# An antibody interface around an arginine loop

An arginine on a loop of the target, a regulatory protein from Enterobacterales, reaches between the heavy and light chains of an antibody Fv, where aromatic rings and acidic side chains surround it. All structures and binding effects described here are computed predictions, not laboratory measurements.

Target: METIRKILTRQEVKNILRIKADSSLQDMINAGKFPKGFKIGLRRVGWYEDEVLAWLKEREEEARGTAA

Starting antibody: VH: QVQLVQSGAEVKKPGASVKVSCKASGYNITYHDMHWVRQAPGQGLEWMGWIDPYNGNTNYAQKVQGRVTMTADTSTSTAYMDLRSLRSDDTAVYYCARWAPDGDDDVWGQGTTVTVSS VL: DIVMTQTPLSLSVTPGQPASISCKSSQSVVEPHGVNLLYWYLQKPGQPPQLLIYEASNRASGVPDRFSGSGSGTDFTLKISRVEAEDVGIYYCMQDFADSATFGQGTKVEIK

Modelled complex:
């Protein structure tokens, strides 16, 4: 049985991360602060939703740990 | 204002090499792949390949595989396309281009005419 | 390689009249989310190409609404509802579905 993983666009990732005009997703990627996407064709970039959500959960746990 | 400014026209003999430069301004070149596209006189557009300036990875069109090397120098914000073993059918205008992932703006260089003649 | 076939290769259009250009790919250019990786460019005389339509049907920034794209899978159409003198040039479709890009042969649009 194969599970099809949902792939997010750059805009969908920005929406999930709540990154609007205030910061560039690409700056985070280049600084190693967010996973690099994979190419879909020669110009589109995608991310697996489960990996984006896992990244968010890790960041949330780090923040709570720091506040503790 | 994103700009791509290319080096000037070149006249070469068959068997020589040419290296075209493409200087980027108005953005960090490590954010986007750089594509190279050529157009022979009176002909259509032909994609030659891309380079990722962040890590130096490249992908070349099969027709030019083995004769082309694409590089980038992030300290000068400049991409290069080096085409070796030139033939007369390499006579073309060579463009560099940054293609937008979400279709906002493509940015193309002004083109560099390379003429290969004996 | 995916072959892109444009028809017609040349159009002579009276100003203000519509124009339609067909682009057919040798295989589907639809990625797994249903997006058609199909693009339309205009190359005006003496200029580099400029993007008109991305992902089959979306107008690029600054492109007038008289340009529209449609189609899916292997069959695509660019329409100009009312051709103006500034629309003269060569129109290309392009796909970037796989590891390479290929352009159609081009369609020259002239005013007559």
């Amino acid at each position: 049985m194969e599970t099809i993983r949902k792939i997010l666009t750059r805009q969908e990732v920005k929406n999930i991360l709540r990154i609007k005009a205030d910061s560039s997703l690409q700056d985070m990627i280049n600084a190693g602060k967010f996973p690099k996407g994979f190419k879909i064709g020669l110009r589109r970039v995608g991310w697996y939703e489960d990996e984006v959500l896992a990244w968010l959960k890790e960041r949330e746990e780090e923040a709570r740990g720091t506040a503790a | 204002q994103v700009q791509l400014v290319q080096s000037g026209a070149e006249v070469k003999k068959p068997g020589a090499s040419v290296k075209v430069s493409c200087k980027a301004s108005g953005y960090n070149i490590t954010y986007h792949d750089m594509h190279w596209v050529r157009q022979a006189p009176g002909q259509g557009l032909e994609w030659m390949g891309w380079i990722d300036p962040y890590n130096g990875n490249t992908n070349y069109a099969q027709k030019v595989q083995g004769r082309v090397t694409m590089t980038a120098d992030t300290s000068t914000s400049t991409a290069y396309m080096d085409l070796r073993s030139l033939r007369s059918d390499d006579t073309a205008v060579y463009y560099c281009a940054r293609w937008a992932p979400d279709g906002d703006d493509d940015v193309w260089g002004q083109g560099t005419t390379v003429t290969v003649s004996s | 390689d995916i072959v892109m076939t444009q028809t017609p290769l040349s159009l002579s259009v009276t100003p203000g009249q519509p124009a339609s250009i067909s682009c057919k790919s040798s295989q589907s250019v639809v990625e797994p989310h249903g997006v058609n990786l199909l693009y339309w460019y205009l190359q005006k005389p003496g200029q580099p190409p400029q993007l008109l339509i991305y992902e089959a049907s979306n107008r690029a920034s600054g492109v007038p609404d008289r340009f529209s794209g449609s189609g899916s899978g292997t069959d695509f159409t660019l329409k100009i509802s009312r051709v103006e003198a500034e629309d003269v040039g060569i129109y290309y479709c392009m796909q970037d579905f796989a590891d390479s890009a290929t352009f159609g042969q081009g369609t020259k649009v002239e005013i007559k």

Antibody residues carry the prefix H: (heavy) or L: (light) and are numbered sequentially along each chain; residues without a prefix belong to the target. Each mutant is built on and compared with the template, the best design so far.

## The light-chain loops and the Lys39–Leu42 stretch

What happens with isoleucine in place of H:Pro101, leucine in place of L:Phe97 and glycine in place of L:Ala98?

Predicted binding is stronger, and this mutant becomes the template. In CDR-L3, L:Gly98 gains a backbone hydrogen bond with Ile40, while the other two edited residues only graze the target. H:Trp50 and H:Trp99 now rest against Leu42, and CDR-L1 trades some contacts. A better-seated target loop may explain the gain, but no single edit can claim it.

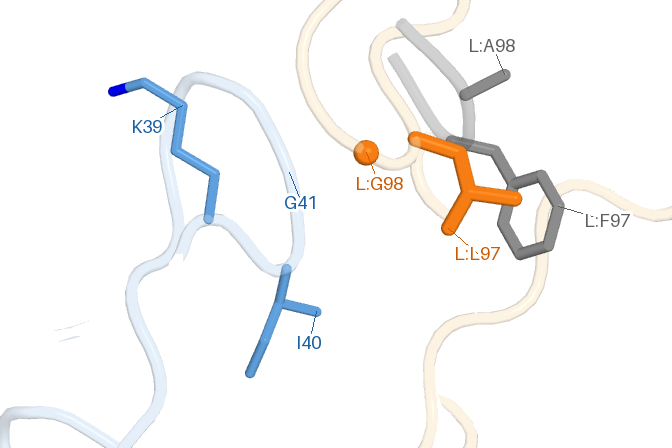
Glycine in place of L:Ala98 and leucine in place of L:Phe97 near Lys39, Ile40 and Gly41, with old side chains gray, new ones orange and target residues blue. Throughout, dashed lines are the polar contacts of just the one model drawn; the text follows the consensus of the predictions, so the two can differ.

How does leucine in place of H:Asp33 fare, together with lysine in place of L:His33?

The modelled interface deteriorates sharply. In CDR-H1, leucine touches Lys39 but cannot replace the aspartate's salt bridge. L:Lys33 keeps the histidine's contacts and adds a salt bridge to Glu12, apparently too little to offset the losses, which include the backbone bond to Ile40.

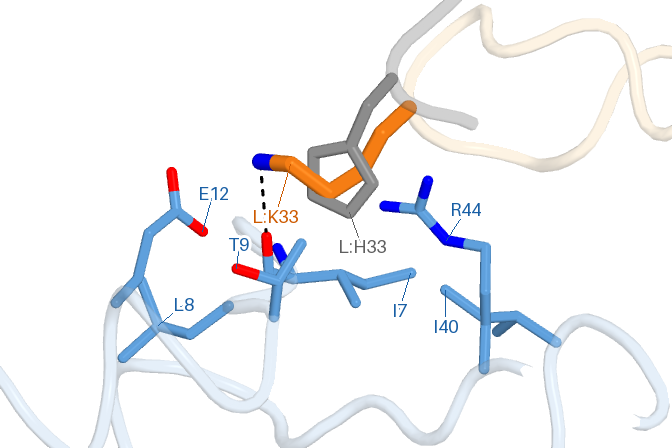
Lysine in place of L:His33, near Ile7, Thr9 and Glu12.

What follows from threonine in place of H:Asp52, isoleucine in place of L:His33 and serine in place of L:Gly98?

These edits are expected to reduce affinity greatly. Each removes a polar link: respectively, the salt bridge to Lys36, the hydrogen bond to the Ile7 backbone and the backbone bond to Ile40. Their separate costs are unknown.

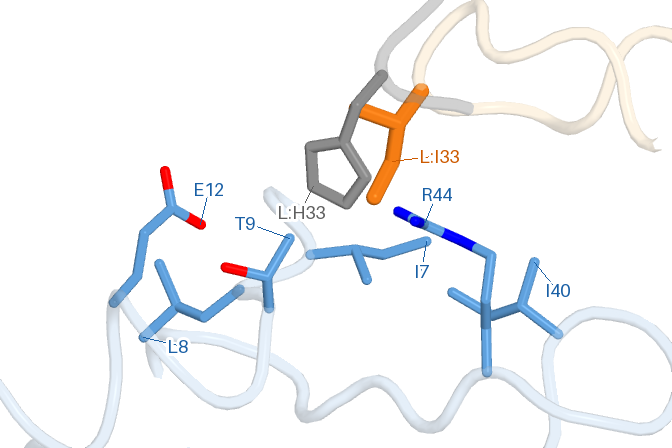
Isoleucine in place of L:His33, near Ile7 and Thr9.

## Lys36 and the Arg43 pocket

What do aspartate in place of H:Asn57 and phenylalanine in place of L:Tyr39 do?

The modelled interface improves, and both edits enter the template. The CDR-H2 asparagine has no lasting contact, whereas H:Asp57 joins H:Asp52 in pairing with Lys36. L:Phe39 lies against Arg43 just as tyrosine does. The added charge pair is a plausible cause, though it is not tested alone.

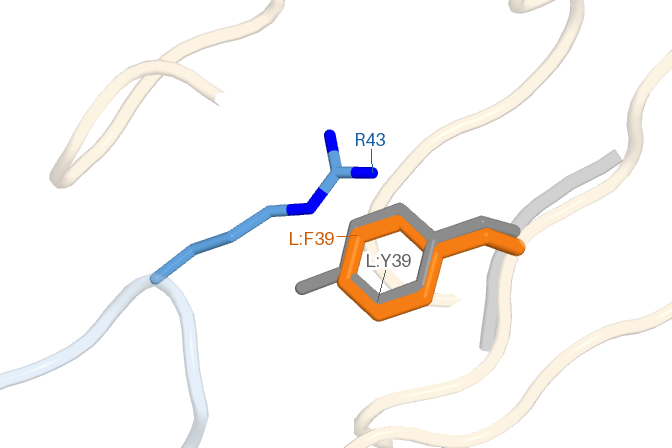
Phenylalanine in place of L:Tyr39, beside Arg43.

How does CDR-L3 take glutamate in place of L:Asp96 and serine in place of L:Gly98?

Predicted binding is weaker. Glutamate keeps the salt bridge to Arg43 and serine adds a backbone bond with Gly41, so the contacts offer no clear explanation. The longer acid may fit the pocket less comfortably.

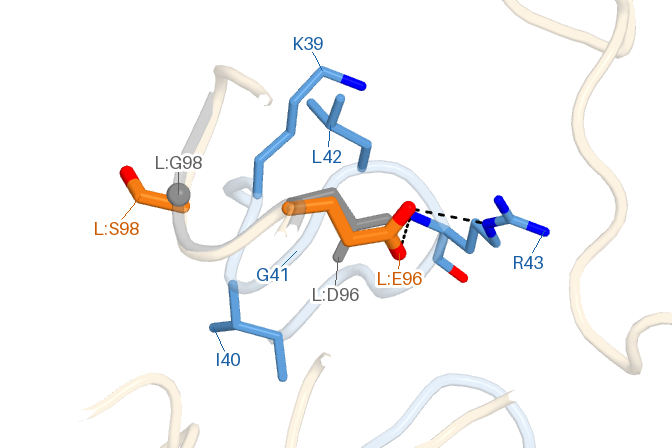
Glutamate in place of L:Asp96 and serine in place of L:Gly98, along Lys39 to Arg43.

What about tryptophan in place of H:Asp57, valine in place of H:Ile101 and isoleucine in place of L:Leu97?

This combination is expected to reduce affinity. Tryptophan leans on Lys36 without balancing its charge, and the shorter valine gives up isoleucine's packing against Arg10 and Arg43. Either loss could matter, while L:Ile97 stays as peripheral as the leucine.

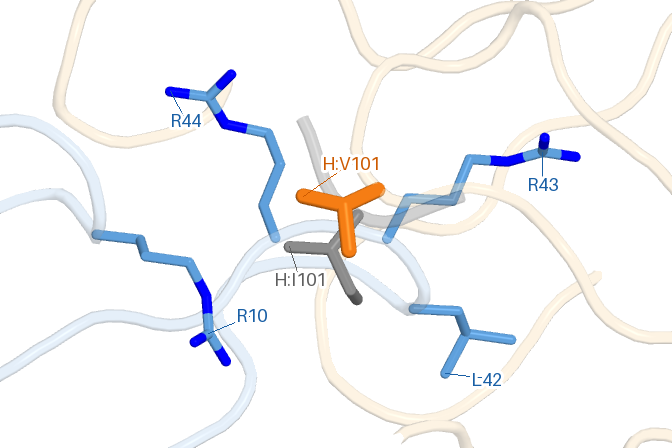
Valine in place of H:Ile101, near Arg10 and Arg43.

What results from glutamine in place of H:Tyr54, threonine in place of L:Asp99 and valine in place of L:Ala101?

The modelled interface deteriorates. Glutamine loses both the tyrosine's packing against Asn30 and its hydrogen bond to that residue's backbone, and nearby H:Asp57 lets go of Lys36. New contacts from L:Thr99 to Lys39 and from L:Val101 to Leu42 seem insufficient compensation.

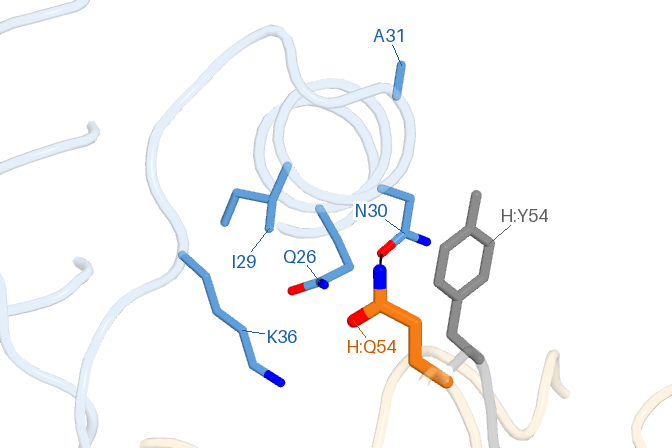
Glutamine in place of H:Tyr54, near Asn30 and Lys36.

Where do serine in place of H:Asp52, glutamate in place of H:Asp106 and valine in place of L:Leu97 lead?

Predicted binding is much weaker. H:Glu106 still pairs with Arg43, and L:Val97 gives up only glancing contacts, but Lys36 loses its salt bridges to both CDR-H2 aspartates. Threonine at H:52 also accompanies a large drop, suggesting that the charge there matters.

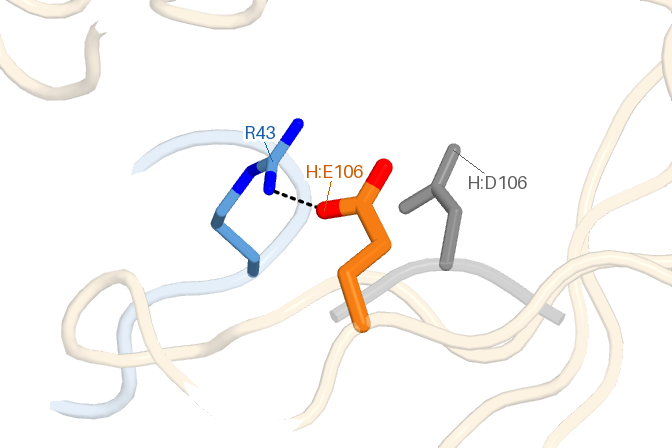
Glutamate in place of H:Asp106, beside Arg43.

## The Ser23–Asn30 helix and the light-chain rim

What is the effect of tyrosine in place of H:Thr30, lysine in place of H:Tyr31 and arginine in place of L:Pro32?

Expected affinity falls steeply, and the antibody cannot be placed reliably on the target. In the template, H:Tyr31 covers Ser23, Gln26 and Asp27 and hydrogen-bonds to Asp27, while L:Pro32 rests on Ile7. Flexible, positive side chains may be poor substitutes for these rings.

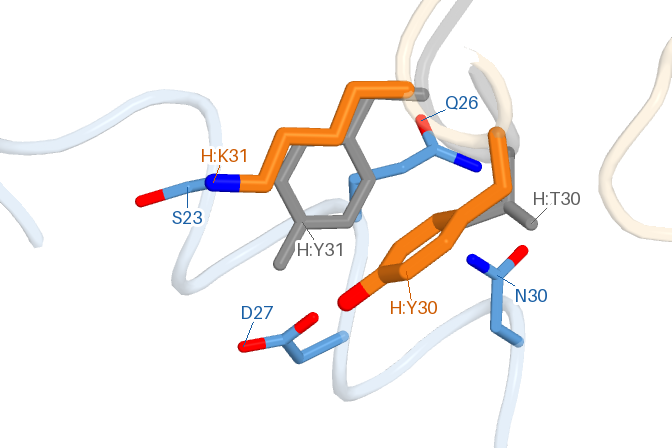
Lysine in place of H:Tyr31 and tyrosine in place of H:Thr30, overlaid on the template's pose near Ser23, Gln26, Asp27 and Asn30.

How does a mutant fare with tyrosine in place of H:Trp99, leucine in place of L:Pro32 and glutamine in place of L:Glu55?

Predicted binding is about the same, and the template stays. Tyrosine preserves the packing against Leu42 and Arg43, as leucine does against Ile7. Glutamine loses the salt bridge to Arg44, so that pair is perhaps dispensable or offset by the other edits.

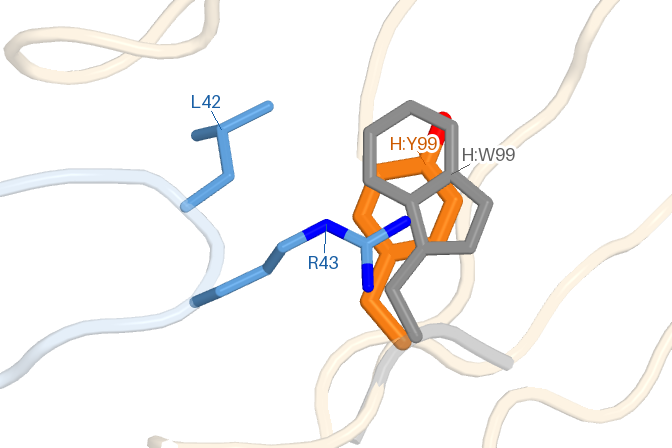
Tyrosine in place of H:Trp99, beside Leu42 and Arg43.

What comes of phenylalanine in place of H:Tyr31, aspartate in place of H:Tyr54 and alanine in place of L:Gly98?

The modelled interface deteriorates severely, leaving no trustworthy arrangement to inspect. Phenylalanine lacks a hydroxyl to offer Asp27, and aspartate has no ring to lay against Asn30, so the hold on the helix may loosen at both points.

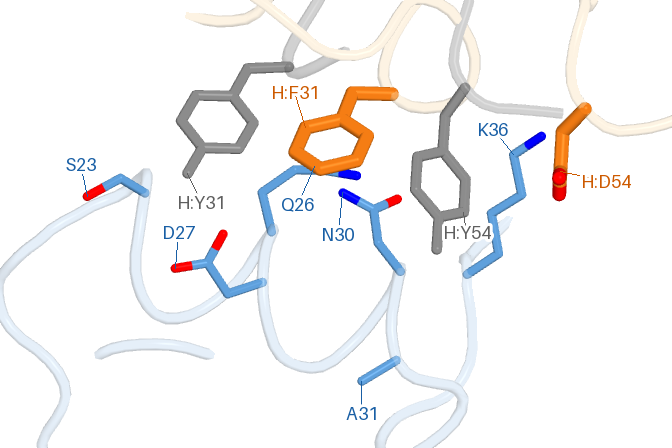
Phenylalanine in place of H:Tyr31 and aspartate in place of H:Tyr54, near Gln26, Asp27 and Asn30.

What if lysine in place of L:His33 comes with serine in place of L:Asn36?

Expected affinity is essentially unchanged, and neither edit is kept. Lysine retains the bond to the Ile7 backbone and trades packing against Ile7 for a salt bridge to Glu12. Neither residue at L:36 engages the target. This points to the loss of H:Asp33 as the likelier problem in the earlier mutant with this lysine.

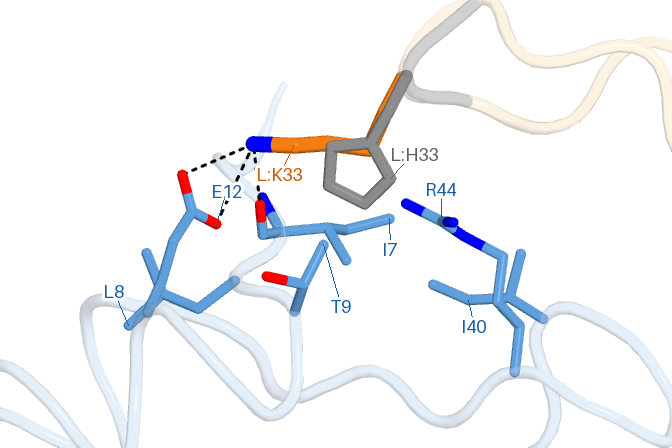
Lysine in place of L:His33, with Ile7, Thr9 and Glu12.

What happens with tryptophan in place of L:Val35, glutamate in place of L:Met94 and phenylalanine in place of L:Ala101?

Predicted binding is far weaker, and the antibody's position becomes uncertain. The original residues only brush Arg44, Arg43 and Leu42, respectively. Two large rings and a new charge may be more than the surroundings of this loop can accommodate.

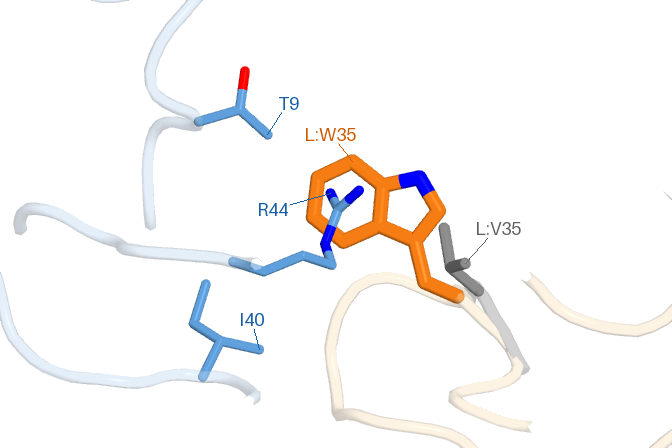
Tryptophan in place of L:Val35, overlaid on the template's pose near Thr9, Ile40 and Arg44.

## The CDR3 loops and their flanks

What do lysine in place of H:Ala100, alanine in place of L:Gly98 and glycine in place of L:Ala101 do?

Together they are expected to enhance affinity, and all three join the template. L:Ala98 makes backbone bonds with Gly41 as well as Ile40, and L:Asp96 gains a bond to the Leu42 backbone, although H:Trp50 leaves Leu42. The other two edited residues remain marginal contacts. The starting antibody has L:Ala98 without its backbone bonds, so that pairing probably depends on the surrounding loops.

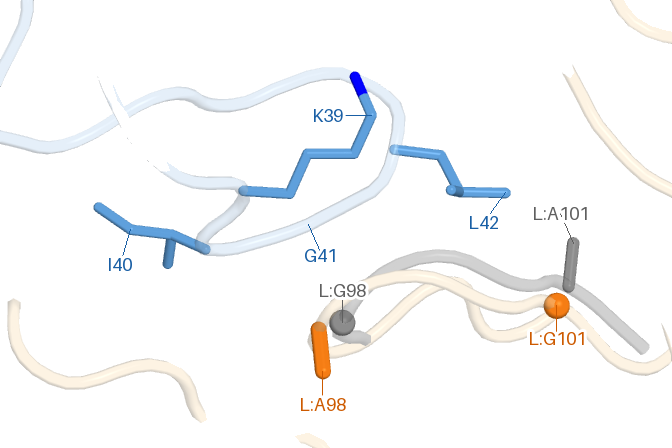
Alanine in place of L:Gly98 and glycine in place of L:Ala101, along Lys39 to Leu42.

How about aspartate in place of H:Tyr54, isoleucine in place of H:Asp102 and isoleucine in place of L:Val35?

The modelled interface deteriorates markedly. H:Ile102 loses the aspartate's salt bridge to Arg10 and its backbone bond with Arg43. H:Asp54 touches Asn30 but no longer hydrogen-bonds to it. L:Ile35 stays against Arg44, which loses its salt bridge to L:Glu31. These polar losses probably add up.

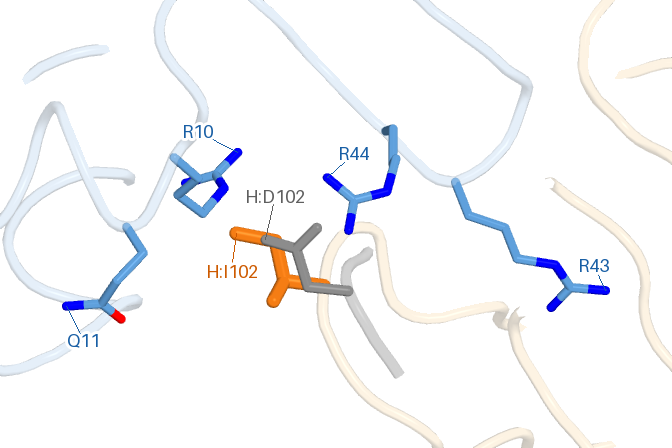
Isoleucine in place of H:Asp102, near Arg10, Arg43 and Arg44.

What follows from serine in place of H:Tyr31 and glutamine in place of L:His33?

The pair is expected to reduce affinity sharply, and no dependable binding geometry emerges. Serine is probably too small to cover the helix as tyrosine does, though glutamine may also disturb the contacts with Ile7 and Thr9.

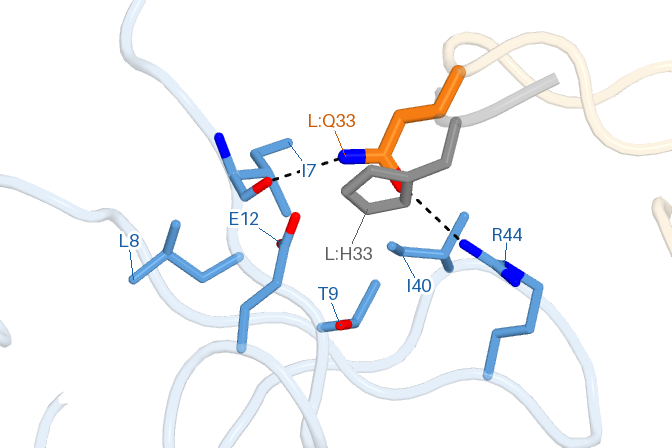
Glutamine in place of L:His33, near Ile7 and Thr9.

What is the effect of valine in place of L:Asp96 and tryptophan in place of L:Ser100?

Predicted binding is much weaker. Valine keeps the main-chain bond with Leu42 but has no carboxylate to pair with Arg43 or accept hydrogen bonds from the backbone of Leu42 and Arg43. Tryptophan hardly meets Leu42, and heavy-chain links to Asn30 and Lys36 also lapse. The missing acid is a likely cause, though the added bulk may contribute.

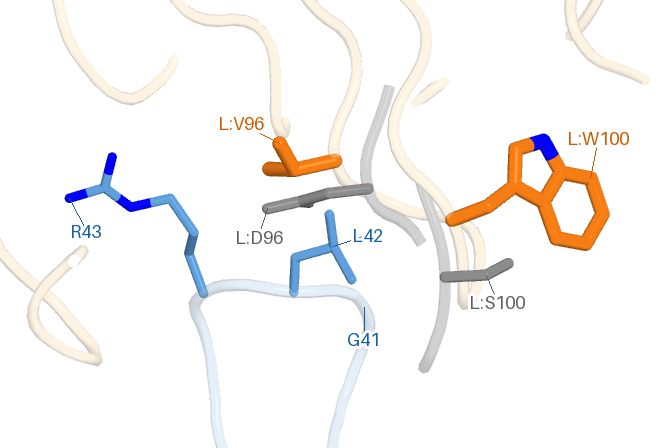
Valine in place of L:Asp96 and tryptophan in place of L:Ser100, near Gly41, Leu42 and Arg43.

## The whole interface

The best design of the series differs from the start by H:Asp57, H:Lys100, H:Ile101, L:Phe39, L:Leu97 and L:Gly101, and its predicted binding is far stronger.

Final antibody: VH: QVQLVQSGAEVKKPGASVKVSCKASGYNITYHDMHWVRQAPGQGLEWMGWIDPYNGDTNYAQKVQGRVTMTADTSTSTAYMDLRSLRSDDTAVYYCARWKIDGDDDVWGQGTTVTVSS VL: DIVMTQTPLSLSVTPGQPASISCKSSQSVVEPHGVNLLFWYLQKPGQPPQLLIYEASNRASGVPDRFSGSGSGTDFTLKISRVEAEDVGIYYCMQDLADSGTFGQGTKVEIK

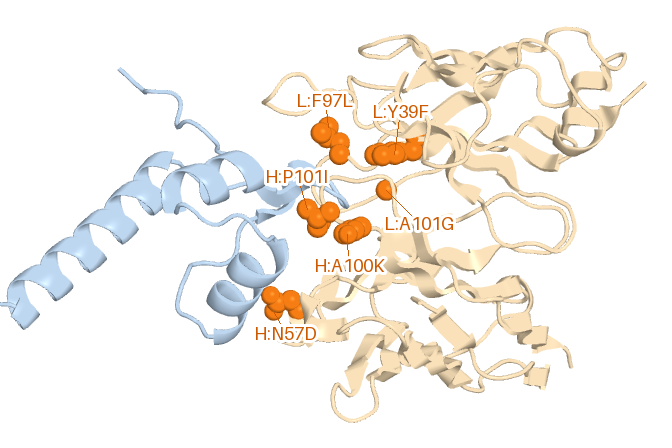
The final complex, with the target pale blue, the antibody pale orange and side chains that differ from the start as orange spheres.

Because the edits come in groups, preferences at single positions are inferences. The predictions favor enclosing Arg43 with short acids at L:96 and H:106 and aromatic rings at H:99 and L:39, with isoleucine at H:101 alongside. They also favor acids facing the target's other positive charges: H:Asp33 for Lys39, H:Asp52 and H:Asp57 for Lys36, and H:Asp102 for Arg10. Tyrosines at H:31 and H:54 suit the helix, histidine or lysine at L:33 bonds to the Ile7 backbone, and small residues at L:98 and L:101 accompany backbone pairing with Ile40 and Gly41. The changes to avoid are neutralizing those acids, replacing the helix-facing tyrosines and crowding bulky rings around Leu42.